# Editing an antibody against the tautomerase PptA

The target is phenylpyruvate tautomerase PptA from Spirochaetales, a member of the 4-oxalocrotonate tautomerase family.

Target sequence: MPLVKISVRDSWTSERIKELNKVVHEGLVSALKIEDRDFFHRVYKFSKEDFVFPDFKSENFMIIELHLFPGRTDEQKEAVYREICQNVGKLGVAPADIFIQIIEQPDINWGIGGKARK

Starting antibody Fv, with its heavy chain (HC) and light chain (LC) each numbered sequentially: VH: EVQLVQSGAEVKKPGSSVKVSCKASGYTFTSYFINWVRQAPGQGLEWMGEIYPRIGRTFYAQKFQGRVTITADKSTSTAYMELSSLRSEDTAVYYCARLSSYGDRYLHFDYWGQGTTVTVSS VL: DIQMTQSPSSLSASVGDRVTITCRISENIDKNLAWYQQKPGKAPKLLIYAADTLEDGVPSRFSGSGSGTDFTLTISSLQPEDFATYYCQHHYFRKATFGQGTKLEIK

Structure prediction before any mutation:
């Protein structure tokens, strides 16, 4: 049940964001074998003033925060980085513009329908 | 409801290739990995590989790397397994199976095809 | 590579007996283990997943237990239709492995 946050510049159109969400999700399914229906994304669009990054990044720069269940191995996490970059790359985004952060939470920290994950 | 229907039995010569089909129905084909498992006469189950049909992403057992190709046709909800450079020890029943997940952790094969017998005779 | 060893390789039992089959794994796999039943000439059928969760439609005489490296499938009162070969299986990341199987024969 990953929770996904994606930060992009406000130049991204709604149609491009729809495709971005799709290809990021596909990377998570192929890398981690999460359930395909577990598609929980939030996209944040920032003005130029509100999204600061180094000059060597382009206007396609993005931050992808992945909140995951615990227990993923280093090999699985590396697969996540590669497969998301491959998929997002099909939208014309260079790997250097894709910054991924994984945040793992213990099972007790996931509350759904009033119950903790076990 | 959920069904995986495989193509019919095949008899092949050594050195040739075989392509087995697995047609899915009763569920969203692109949402589940399809796996291929074989069983030689009198032997156990041997995993060959898998595909995520939505994007065609594949993973193969090391033993079959280079000889097996797994594909999917989303328009017909059909997965395929092709095994090349056939030998007599490739004589087996070949199964497709749908991969399911419990809690995004515990992977298992909840539905299986009926099996396709492939006989490789010299 | 993960090694999965079932015990026994075969056994004979009578209708009504309690039957226990074990699966040992070369590394800790938590509860990521499934059990399948295969009757002659048929495809395997899922019995148990996540070590101890019974698949819908499977008789309650079947149960699973274990975590880590040692797992058990139990049939509490053997029925004639339970004559089959049983497989444990672990699927993780990009690999799946089956145990070698346990053939259950009726005396």
């Amino acid at each position: 049940m990953p929770l996904v946050k994606i930060s992009v510049r406000d130049s991204w159109t709604s149609e491009r964001i729809k495709e971005l969400n799709k290809v990021v999700h596909e990377g998570l399914v192929s890398a981690l074998k999460i359930e395909d229906r577990d598609f929980f994304h939030r996209v944040y669009k920032f003005s130029k003033e509100d999204f600061v990054f180094p000059d060597f990044k382009s206007e396609n720069f993005m931050i992808i925060e992945l909140h995951l269940f615990p227990g993923r191995t280093d090999e699985q996490k590396e697969a996540v980085y590669r497969e998301i970059c491959q998929n997002v790359g099909k939208l014309g985004v260079a790997p250097a513009d894709i910054f991924i952060q994984i945040i793992e939470q213990p099972d007790i920290n996931w509350g759904i329908g009033g119950k903790a994950r076990k | 409801e959920v069904q995986l229907v495989q193509s019919g039995a095949e008899v092949k010569k050594p050195g040739s290739s075989v392509k087995v089909s697995c047609k899915a129905s009763g569920y969203t084909f692109t949402s589940y990995f399809i796996n291929w498992v074989r069983q030689a006469p009198g032997q156990g189950l041997e995993w060959m590989g898998e595909i995520y049909p939505r994007i065609g992403r594949t993973f193969y057992a090391q033993k079959f790397q280079g000889r097996v190709t797994i594909t999917a046709d989303k328009s017909t909800s059909t997965a395929y397994m092709e095994l090349s450079s056939l030998r007599s020890e490739d004589t087996a029943v070949y199964y497709c199976a749908r991969l399911s997940s419990y809690g995004d952790r515990y992977l298992h094969f909840d539905y299986w095809g009926q099996g396709t017998t492939v006989t490789v005779s010299s | 590579d993960i090694q999965m060893t079932q015990s026994p390789s075969s056994l004979s039992a009578s209708v009504g007996d309690r039957v226990t089959i074990t699966c040992r794994i070369s590394e800790n796999i938590d509860k990521n283990l499934a059990w399948y039943q295969q009757k002659p000439g048929k495809a395997p059928k899922l019995l148990i997943y996540a070590a101890d969760t019974l698949e819908d439609g499977v008789p309650s005489r079947f149960s699973g237990s274990g975590s880590g490296t040692d797992f058990t499938l139990t049939i509490s009162s053997l029925q004639p239709e339970d004559f089959a070969t049983y497989y444990c299986q672990h699927h993780y990341f990009r690999k799946a492995t089956f145990g070698q199987g346990t053939k259950l024969e009726i005396k």

Every structure and every effect on binding described here is a computational prediction, not a measurement.

## Variant 1

With HC Phe33→Tyr and HC Tyr52→Lys, predicted binding is much weaker, and the starting design remains the parent.

The variant has no reliable docked structure. In the parent, HC Phe33 in CDR-H1 rests against target Val29 and Lys33. HC Tyr52 in CDR-H2 covers target Glu26, Val29 and Ser30 and hydrogen-bonds to Asp36. A flexible, charged lysine may be a poor substitute for that ring, though the new hydroxyl at HC 33 could also matter.

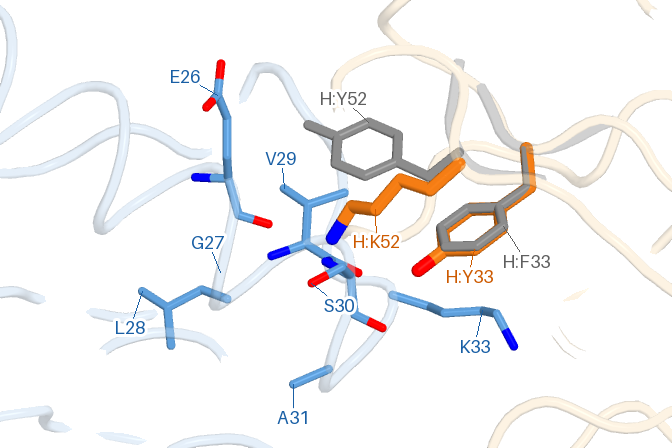
HC Tyr52→Lys and HC Phe33→Tyr laid onto the parent's pose, with old side chains gray, new ones orange, and target residues including Glu26, Val29 and Lys33 blue. Here and below, any dashes link polar atoms that lie close in one sampled model; the text counts only contacts that most of the models share.

## Variant 2

HC Phe33→Trp and HC Phe59→Tyr leave computed binding about the same, so the parent stays.

HC Trp33 keeps the contact with target Lys33 and trades Val29 for Ser30. In CDR-H2, HC Phe59 only grazed the target, whereas tyrosine hydrogen-bonds to the backbone of target Ser30 and leans on Lys33. Losses elsewhere may offset this: HC Tyr52 leaves target Glu26, and LC Arg94 loses its salt bridge to target Glu83.

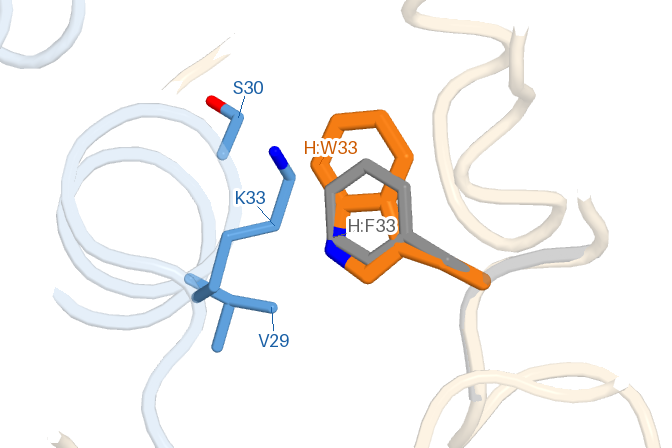
HC Phe33→Trp beside target Val29, Ser30 and Lys33.

## Variant 3

Together, HC Phe33→Met, HC Arg57→Ser and HC Arg105→Asn are predicted to weaken binding sharply. None is kept.

The model cannot place this antibody with confidence. The edits remove a ring from target Val29 and Lys33, along with the arginines that form salt bridges to target Glu83 (from CDR-H2) and Asp107 (from CDR-H3). Serine and asparagine are short and uncharged, so neither can replace such a bridge, but the costliest edit is unclear.

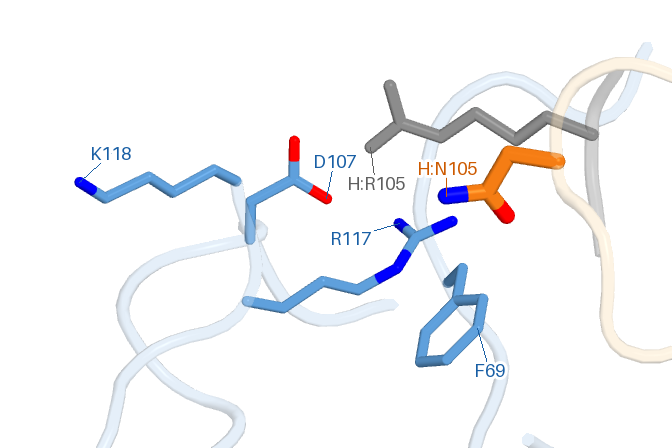
HC Arg105→Asn laid onto the parent's pose, near target Phe69, Asp107 and Arg117.

## Variant 4

This variant combines HC Tyr52→Asn, HC Arg105→Ser and LC Phe93→Tyr. Computed binding goes down steeply, and the parent is unchanged.

No dependable pose emerges. Asparagine offers much less surface than HC Tyr52 to the target helix around Val29, and serine gives up the bridge to target Asp107. LC Phe93, in CDR-L3, lies against target Glu75, Gln76 and Ala79, where an added hydroxyl may not fit.

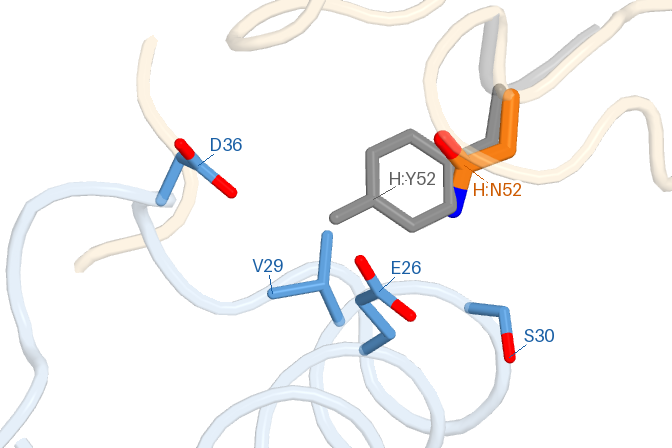
HC Tyr52→Asn laid onto the parent's pose, with target Glu26, Val29, Ser30 and Asp36.

## Variant 5

Carrying HC Ser100→Lys, HC Arg105→Leu and LC Lys95→Ser, the antibody is predicted to bind better and becomes the new parent.

HC Ser100 in CDR-H3 had no lasting contact. Lysine reaches target Glu35 and forms a salt bridge, despite the positive Arg37 nearby. HC Leu105 gives up the bridge to target Asp107, escapes the like charge of Arg117 and settles against Arg72. LC 95 makes no steady contact before or after. Elsewhere, HC Asp104 loses a hydrogen bond to the target Glu35 backbone, and LC Arg94 its bridge to target Glu83.

A better match of charges along CDR-H3 is a plausible explanation, although no edit is tested alone.

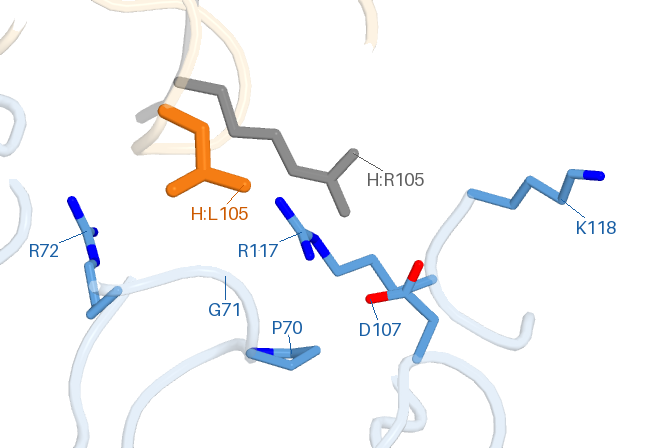
HC Arg105→Leu among target Arg72, Asp107 and Arg117.

## Variant 6

HC Tyr52→Phe, LC Tyr92→Thr and LC Arg94→Pro are predicted to strengthen binding. All three carry forward.

HC Phe52 stays on target Val29 without the old hydrogen bond to Asp36, which suggests that the ring matters more than the hydroxyl. Its neighbor HC Arg54 gains a salt bridge to target Glu26. In CDR-L3, LC Thr92 hydrogen-bonds to target Gln76, replacing the tyrosine's bond to Thr73 and its packing there. LC Pro94 only brushes the target, but it removes a positive charge from beside target Arg82. That relief may help outweigh the lost contacts, which include LC Phe93's backbone hydrogen bond to target Lys33.

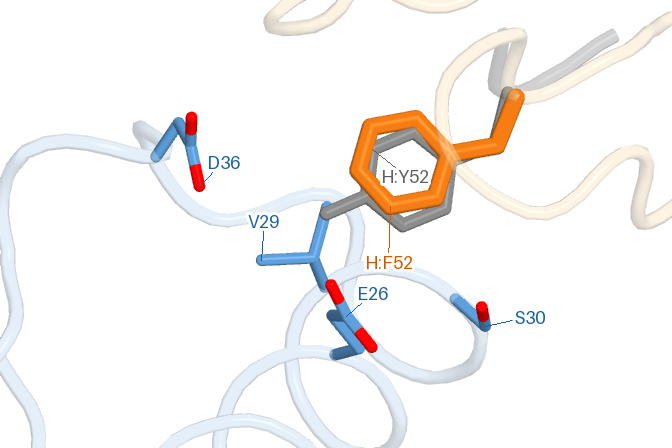
HC Tyr52→Phe next to target Glu26, Val29, Ser30 and Asp36.

## Variant 7

After HC Phe33→Leu and HC Leu105→Gln, computed binding goes up, making this variant the parent.

HC Leu33 still touches target Lys33 but lets go of Val29 and Ser30, while HC Phe52 and Arg54 now pack against target Glu26. Where HC Leu105 simply rested on target Arg72, glutamine lies against Phe69 and hydrogen-bonds to the Pro70 backbone and to Arg117. A neutral amide can both donate and accept hydrogen bonds, which seems to suit this site, though the gain belongs to the pair of edits.

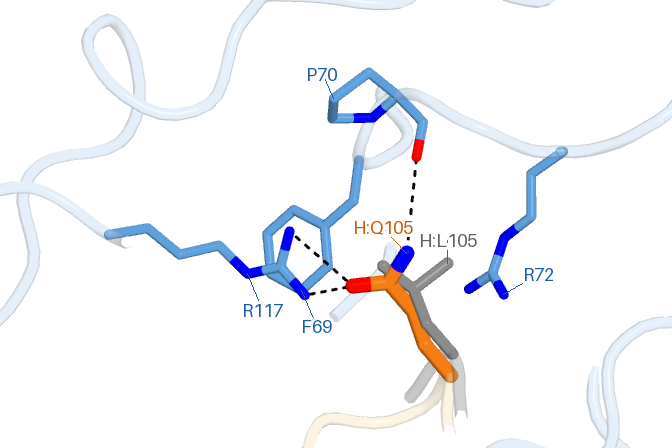
HC Leu105→Gln with target Phe69, Pro70, Arg72 and Arg117.

## Variant 8

Restoring two starting residues, with HC Gln105→Arg and LC Thr92→Tyr, is predicted to be harmless but no real help. The parent stays.

HC Arg105 exchanges the glutamine's hydrogen bonds for a salt bridge to target Asp107. It packs against target Phe69 and Arg72, at the price of sitting near the latter's positive charge. LC Tyr92 loses the bond to target Gln76 and finds no stable partner, while LC His91 gains contact with target Lys33. These changes appear to balance.

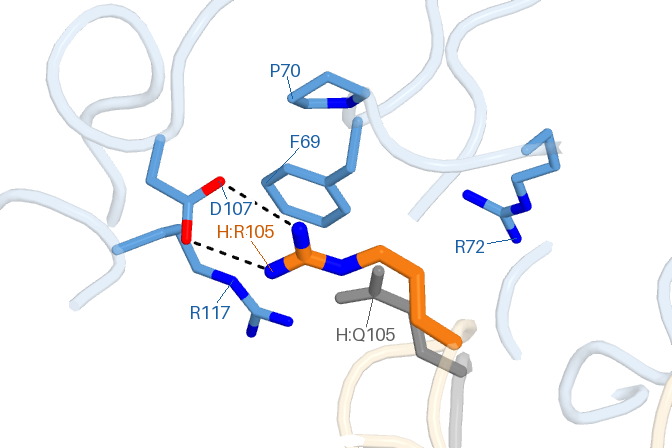
HC Gln105→Arg near target Phe69, Arg72 and Asp107.

## Variant 9

Here HC Gln105→Arg comes with LC Thr92→Asp and LC Ser95→Lys. The variant is predicted to bind worse and is set aside.

HC Arg105 again bridges to target Asp107 and touches Phe69. LC Asp92 keeps the hydrogen bond to target Gln76, and LC Lys95 has no steady contact. Since variant 8 tolerates the same arginine, suspicion falls on the new light-chain charges, but the contacts do not explain the decline.

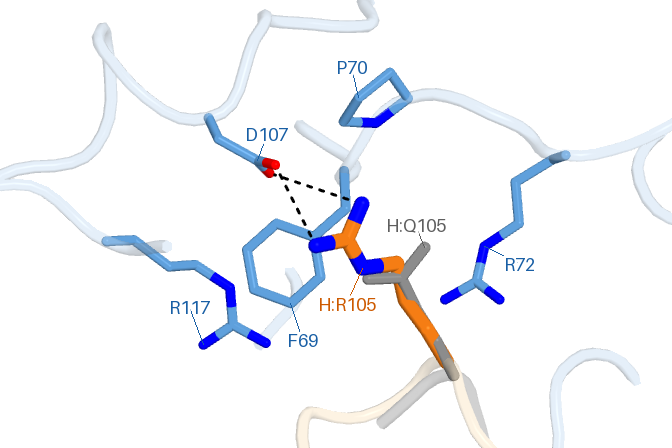
HC Gln105→Arg with target Phe69, Pro70, Asp107 and Arg117.

## Variant 10

The CDR-H3 edits HC Leu99→Asp, HC Asp104→Ala and HC Leu107→Thr are predicted to be very harmful, and none is adopted.

The antibody's placement becomes uncertain. In the parent, both leucines lie against target Lys33, whose long aliphatic stem suits nonpolar neighbors. Smaller, polar residues probably cover it poorly. HC Asp104 hydrogen-bonds to the backbone of target Met1 and Glu35, which alanine's methyl group cannot do.

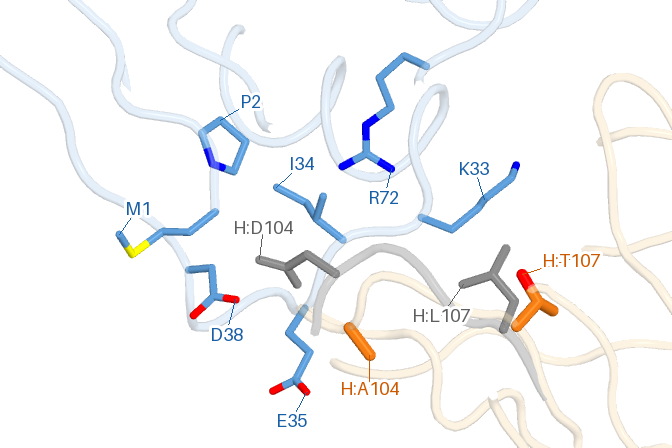
HC Asp104→Ala and HC Leu107→Thr laid onto the parent's pose, around target Met1, Lys33, Ile34 and Glu35.

## Variant 11

Predicted binding is far weaker with HC Phe52→Lys, HC Lys100→Asn and HC Leu107→Val, so the parent stands.

There is no trustworthy structure to inspect. As in variant 1, lysine replaces the ring over target Glu26 and Val29. Asparagine also forfeits the salt bridge to target Glu35, and valine shortens a side chain touching target Lys33. Any of these could contribute.

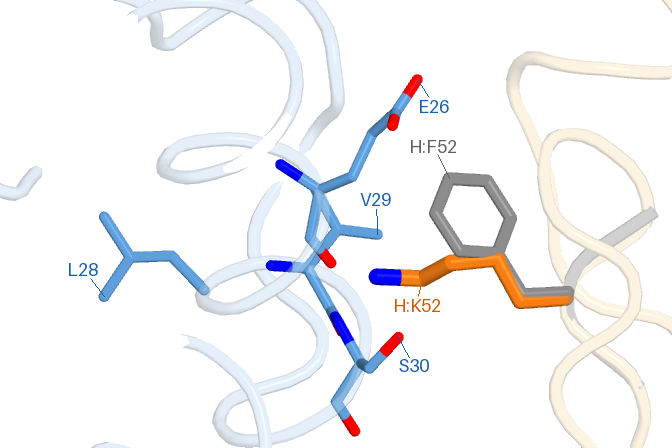
HC Phe52→Lys laid onto the parent's pose, by target Glu26, Val29 and Ser30.

## Variant 12

HC Leu33→Asp, HC Asp104→Met and HC Gln105→Lys send computed binding far down. The edits are dropped.

The prediction does not settle on a pose. Aspartate removes a nonpolar contact with target Lys33, and methionine cannot reproduce the side-chain hydrogen bonds of HC Asp104. HC Lys105 brings positive charge near target Arg72 and Arg117, but arginine is tolerated there, so that charge alone is an unlikely cause.

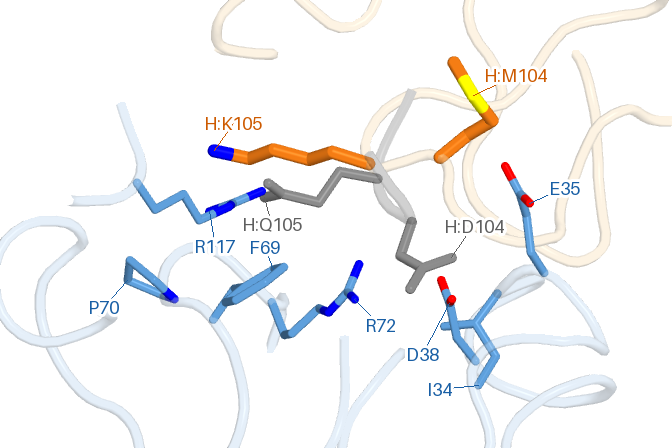
HC Asp104→Met and HC Gln105→Lys laid onto the parent's pose, near target Glu35, Phe69, Arg72 and Arg117.

## Variant 13

With HC Phe52→Leu, HC Leu99→Ile and LC Phe93→Tyr, the antibody is predicted to bind much worse. The parent is retained.

Although the edits are chemically mild, no convincing complex forms in the model. Leucine lacks the flat face that HC Phe52 presents to target Glu26 and Val29, and isoleucine moves a branch beside target Lys33. Tyrosine adds a hydroxyl where LC Phe93 meets target Ala31, Glu75 and Ala79. Shape may matter at these sites as much as hydrophobicity.

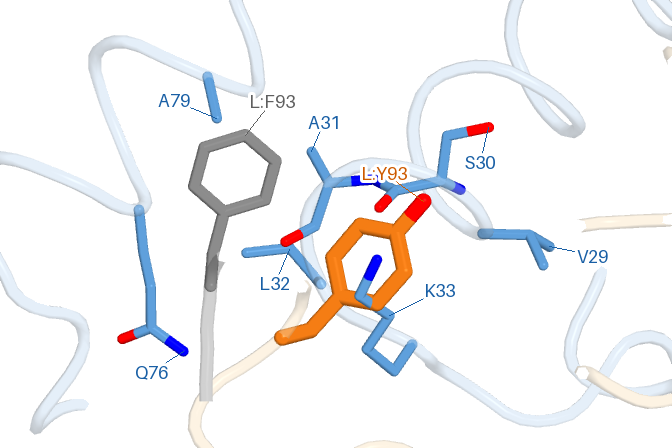
LC Phe93→Tyr laid onto the parent's pose, among target Ala31, Lys33, Gln76 and Ala79.

## Variant 14

HC Ile55→Ala, HC Arg57→Lys and HC Asp104→Ser are predicted to weaken binding greatly and are not carried forward.

Much of the interface survives. In CDR-H2, HC Ala55 still touches target Glu26, and HC Lys57 keeps the salt bridge to target Glu83, though it and HC Phe59 no longer pack there. HC Ser104 retains its bonds to target Met1 and Arg72 and adds one to Asp38. However, it loses the target Glu35 backbone bond and the Ile34 contact, and HC Gln105 leaves target Phe69.

Serine removes an acid from beside target Glu35 and Asp38, yet the looser fit seems to outweigh any relief.

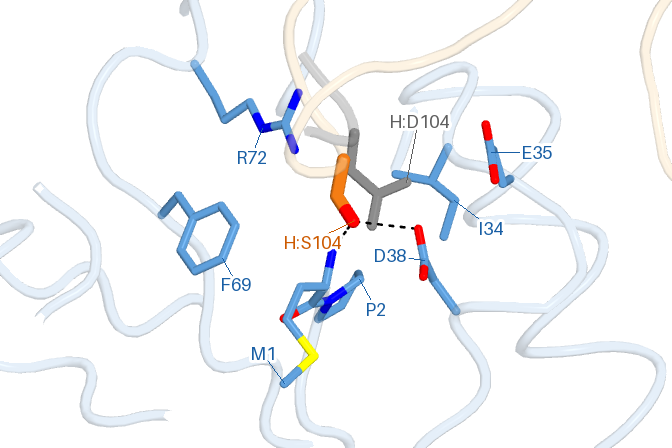
HC Asp104→Ser with target Met1, Ile34, Glu35, Asp38 and Arg72.

## Variant 15

For HC Ile55→Pro, HC Arg57→Leu and HC Ser101→Gly, predicted binding is much weaker, leaving the parent in place.

No reliable pose is found. Leucine cannot form a salt bridge with target Glu83, and proline may reshape CDR-H2 where it meets target Glu26. HC Ser101 only skims target Lys33, Ile34 and Glu35, but glycine could make CDR-H3 more flexible.

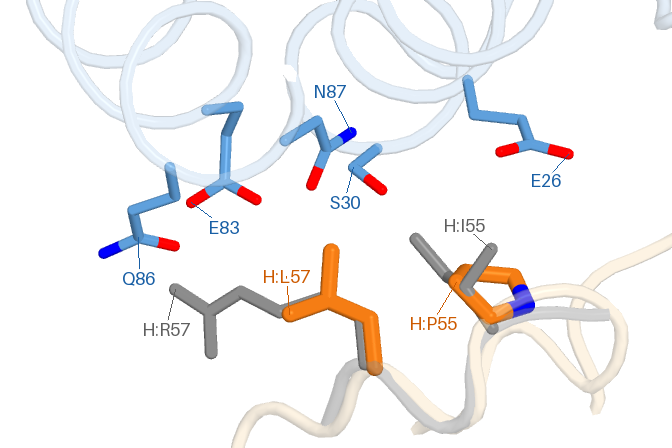
HC Arg57→Leu and HC Ile55→Pro laid onto the parent's pose, near target Glu26, Ser30 and Glu83.

## The best design

Variant 7 is the best overall, with a confidently modelled interface and much stronger predicted binding than the start. It carries HC Phe33→Leu, Tyr52→Phe, Ser100→Lys and Arg105→Gln, plus LC Tyr92→Thr, Arg94→Pro and Lys95→Ser.

Its sequence: VH: EVQLVQSGAEVKKPGSSVKVSCKASGYTFTSYLINWVRQAPGQGLEWMGEIFPRIGRTFYAQKFQGRVTITADKSTSTAYMELSSLRSEDTAVYYCARLKSYGDQYLHFDYWGQGTTVTVSS VL: DIQMTQSPSSLSASVGDRVTITCRISENIDKNLAWYQQKPGKAPKLLIYAADTLEDGVPSRFSGSGSGTDFTLTISSLQPEDFATYYCQHHTFPSATFGQGTKLEIK

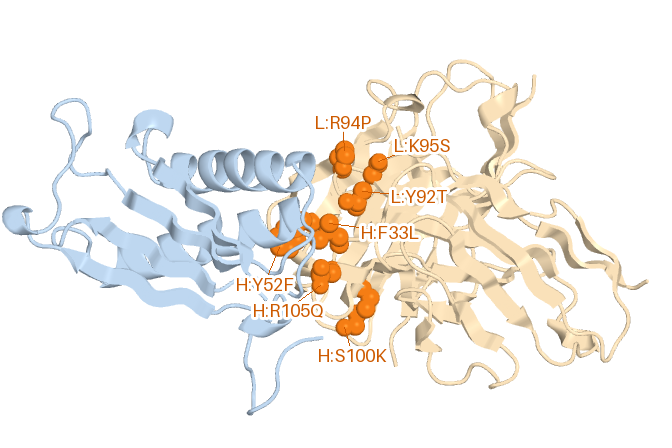
The whole final complex, with the target pale blue, the antibody pale orange and side chains that differ from the start shown as orange spheres.

## What this target wants

Because every variant combines edits, preferences at single positions are inferences.

The predictions favor surrounding target Lys33 with nonpolar side chains at HC 33, 99 and 107, with HC Glu50 meeting its charge. Leucine serves at all three nonpolar sites. They also favor an aromatic ring at HC 52 over target Val29, and phenylalanine at LC 93 against target Ala31, Glu75 and Ala79.

Positive side chains are favored opposite the target's acids: HC Arg54 at Glu26 and Asp36, HC Arg57 at Glu83, and HC Lys100 at Glu35. HC 104 appears to need aspartate for its hydrogen bonds to the target backbone, despite the acids nearby. Glutamine at HC 105 suits target Pro70 and Arg117, and threonine at LC 92 suits target Gln76, though restoring arginine and tyrosine together does about as well.

The predictions argue against removing the ring at HC 52, replacing HC Asp104 or HC Arg57, adding a hydroxyl to LC Phe93, or putting aspartate at HC 33 or 99. Every variant with one of these edits has far weaker computed binding. More tentatively, they favor uncharged residues at LC 92, 94 and 95, particularly LC 94 beside target Arg82.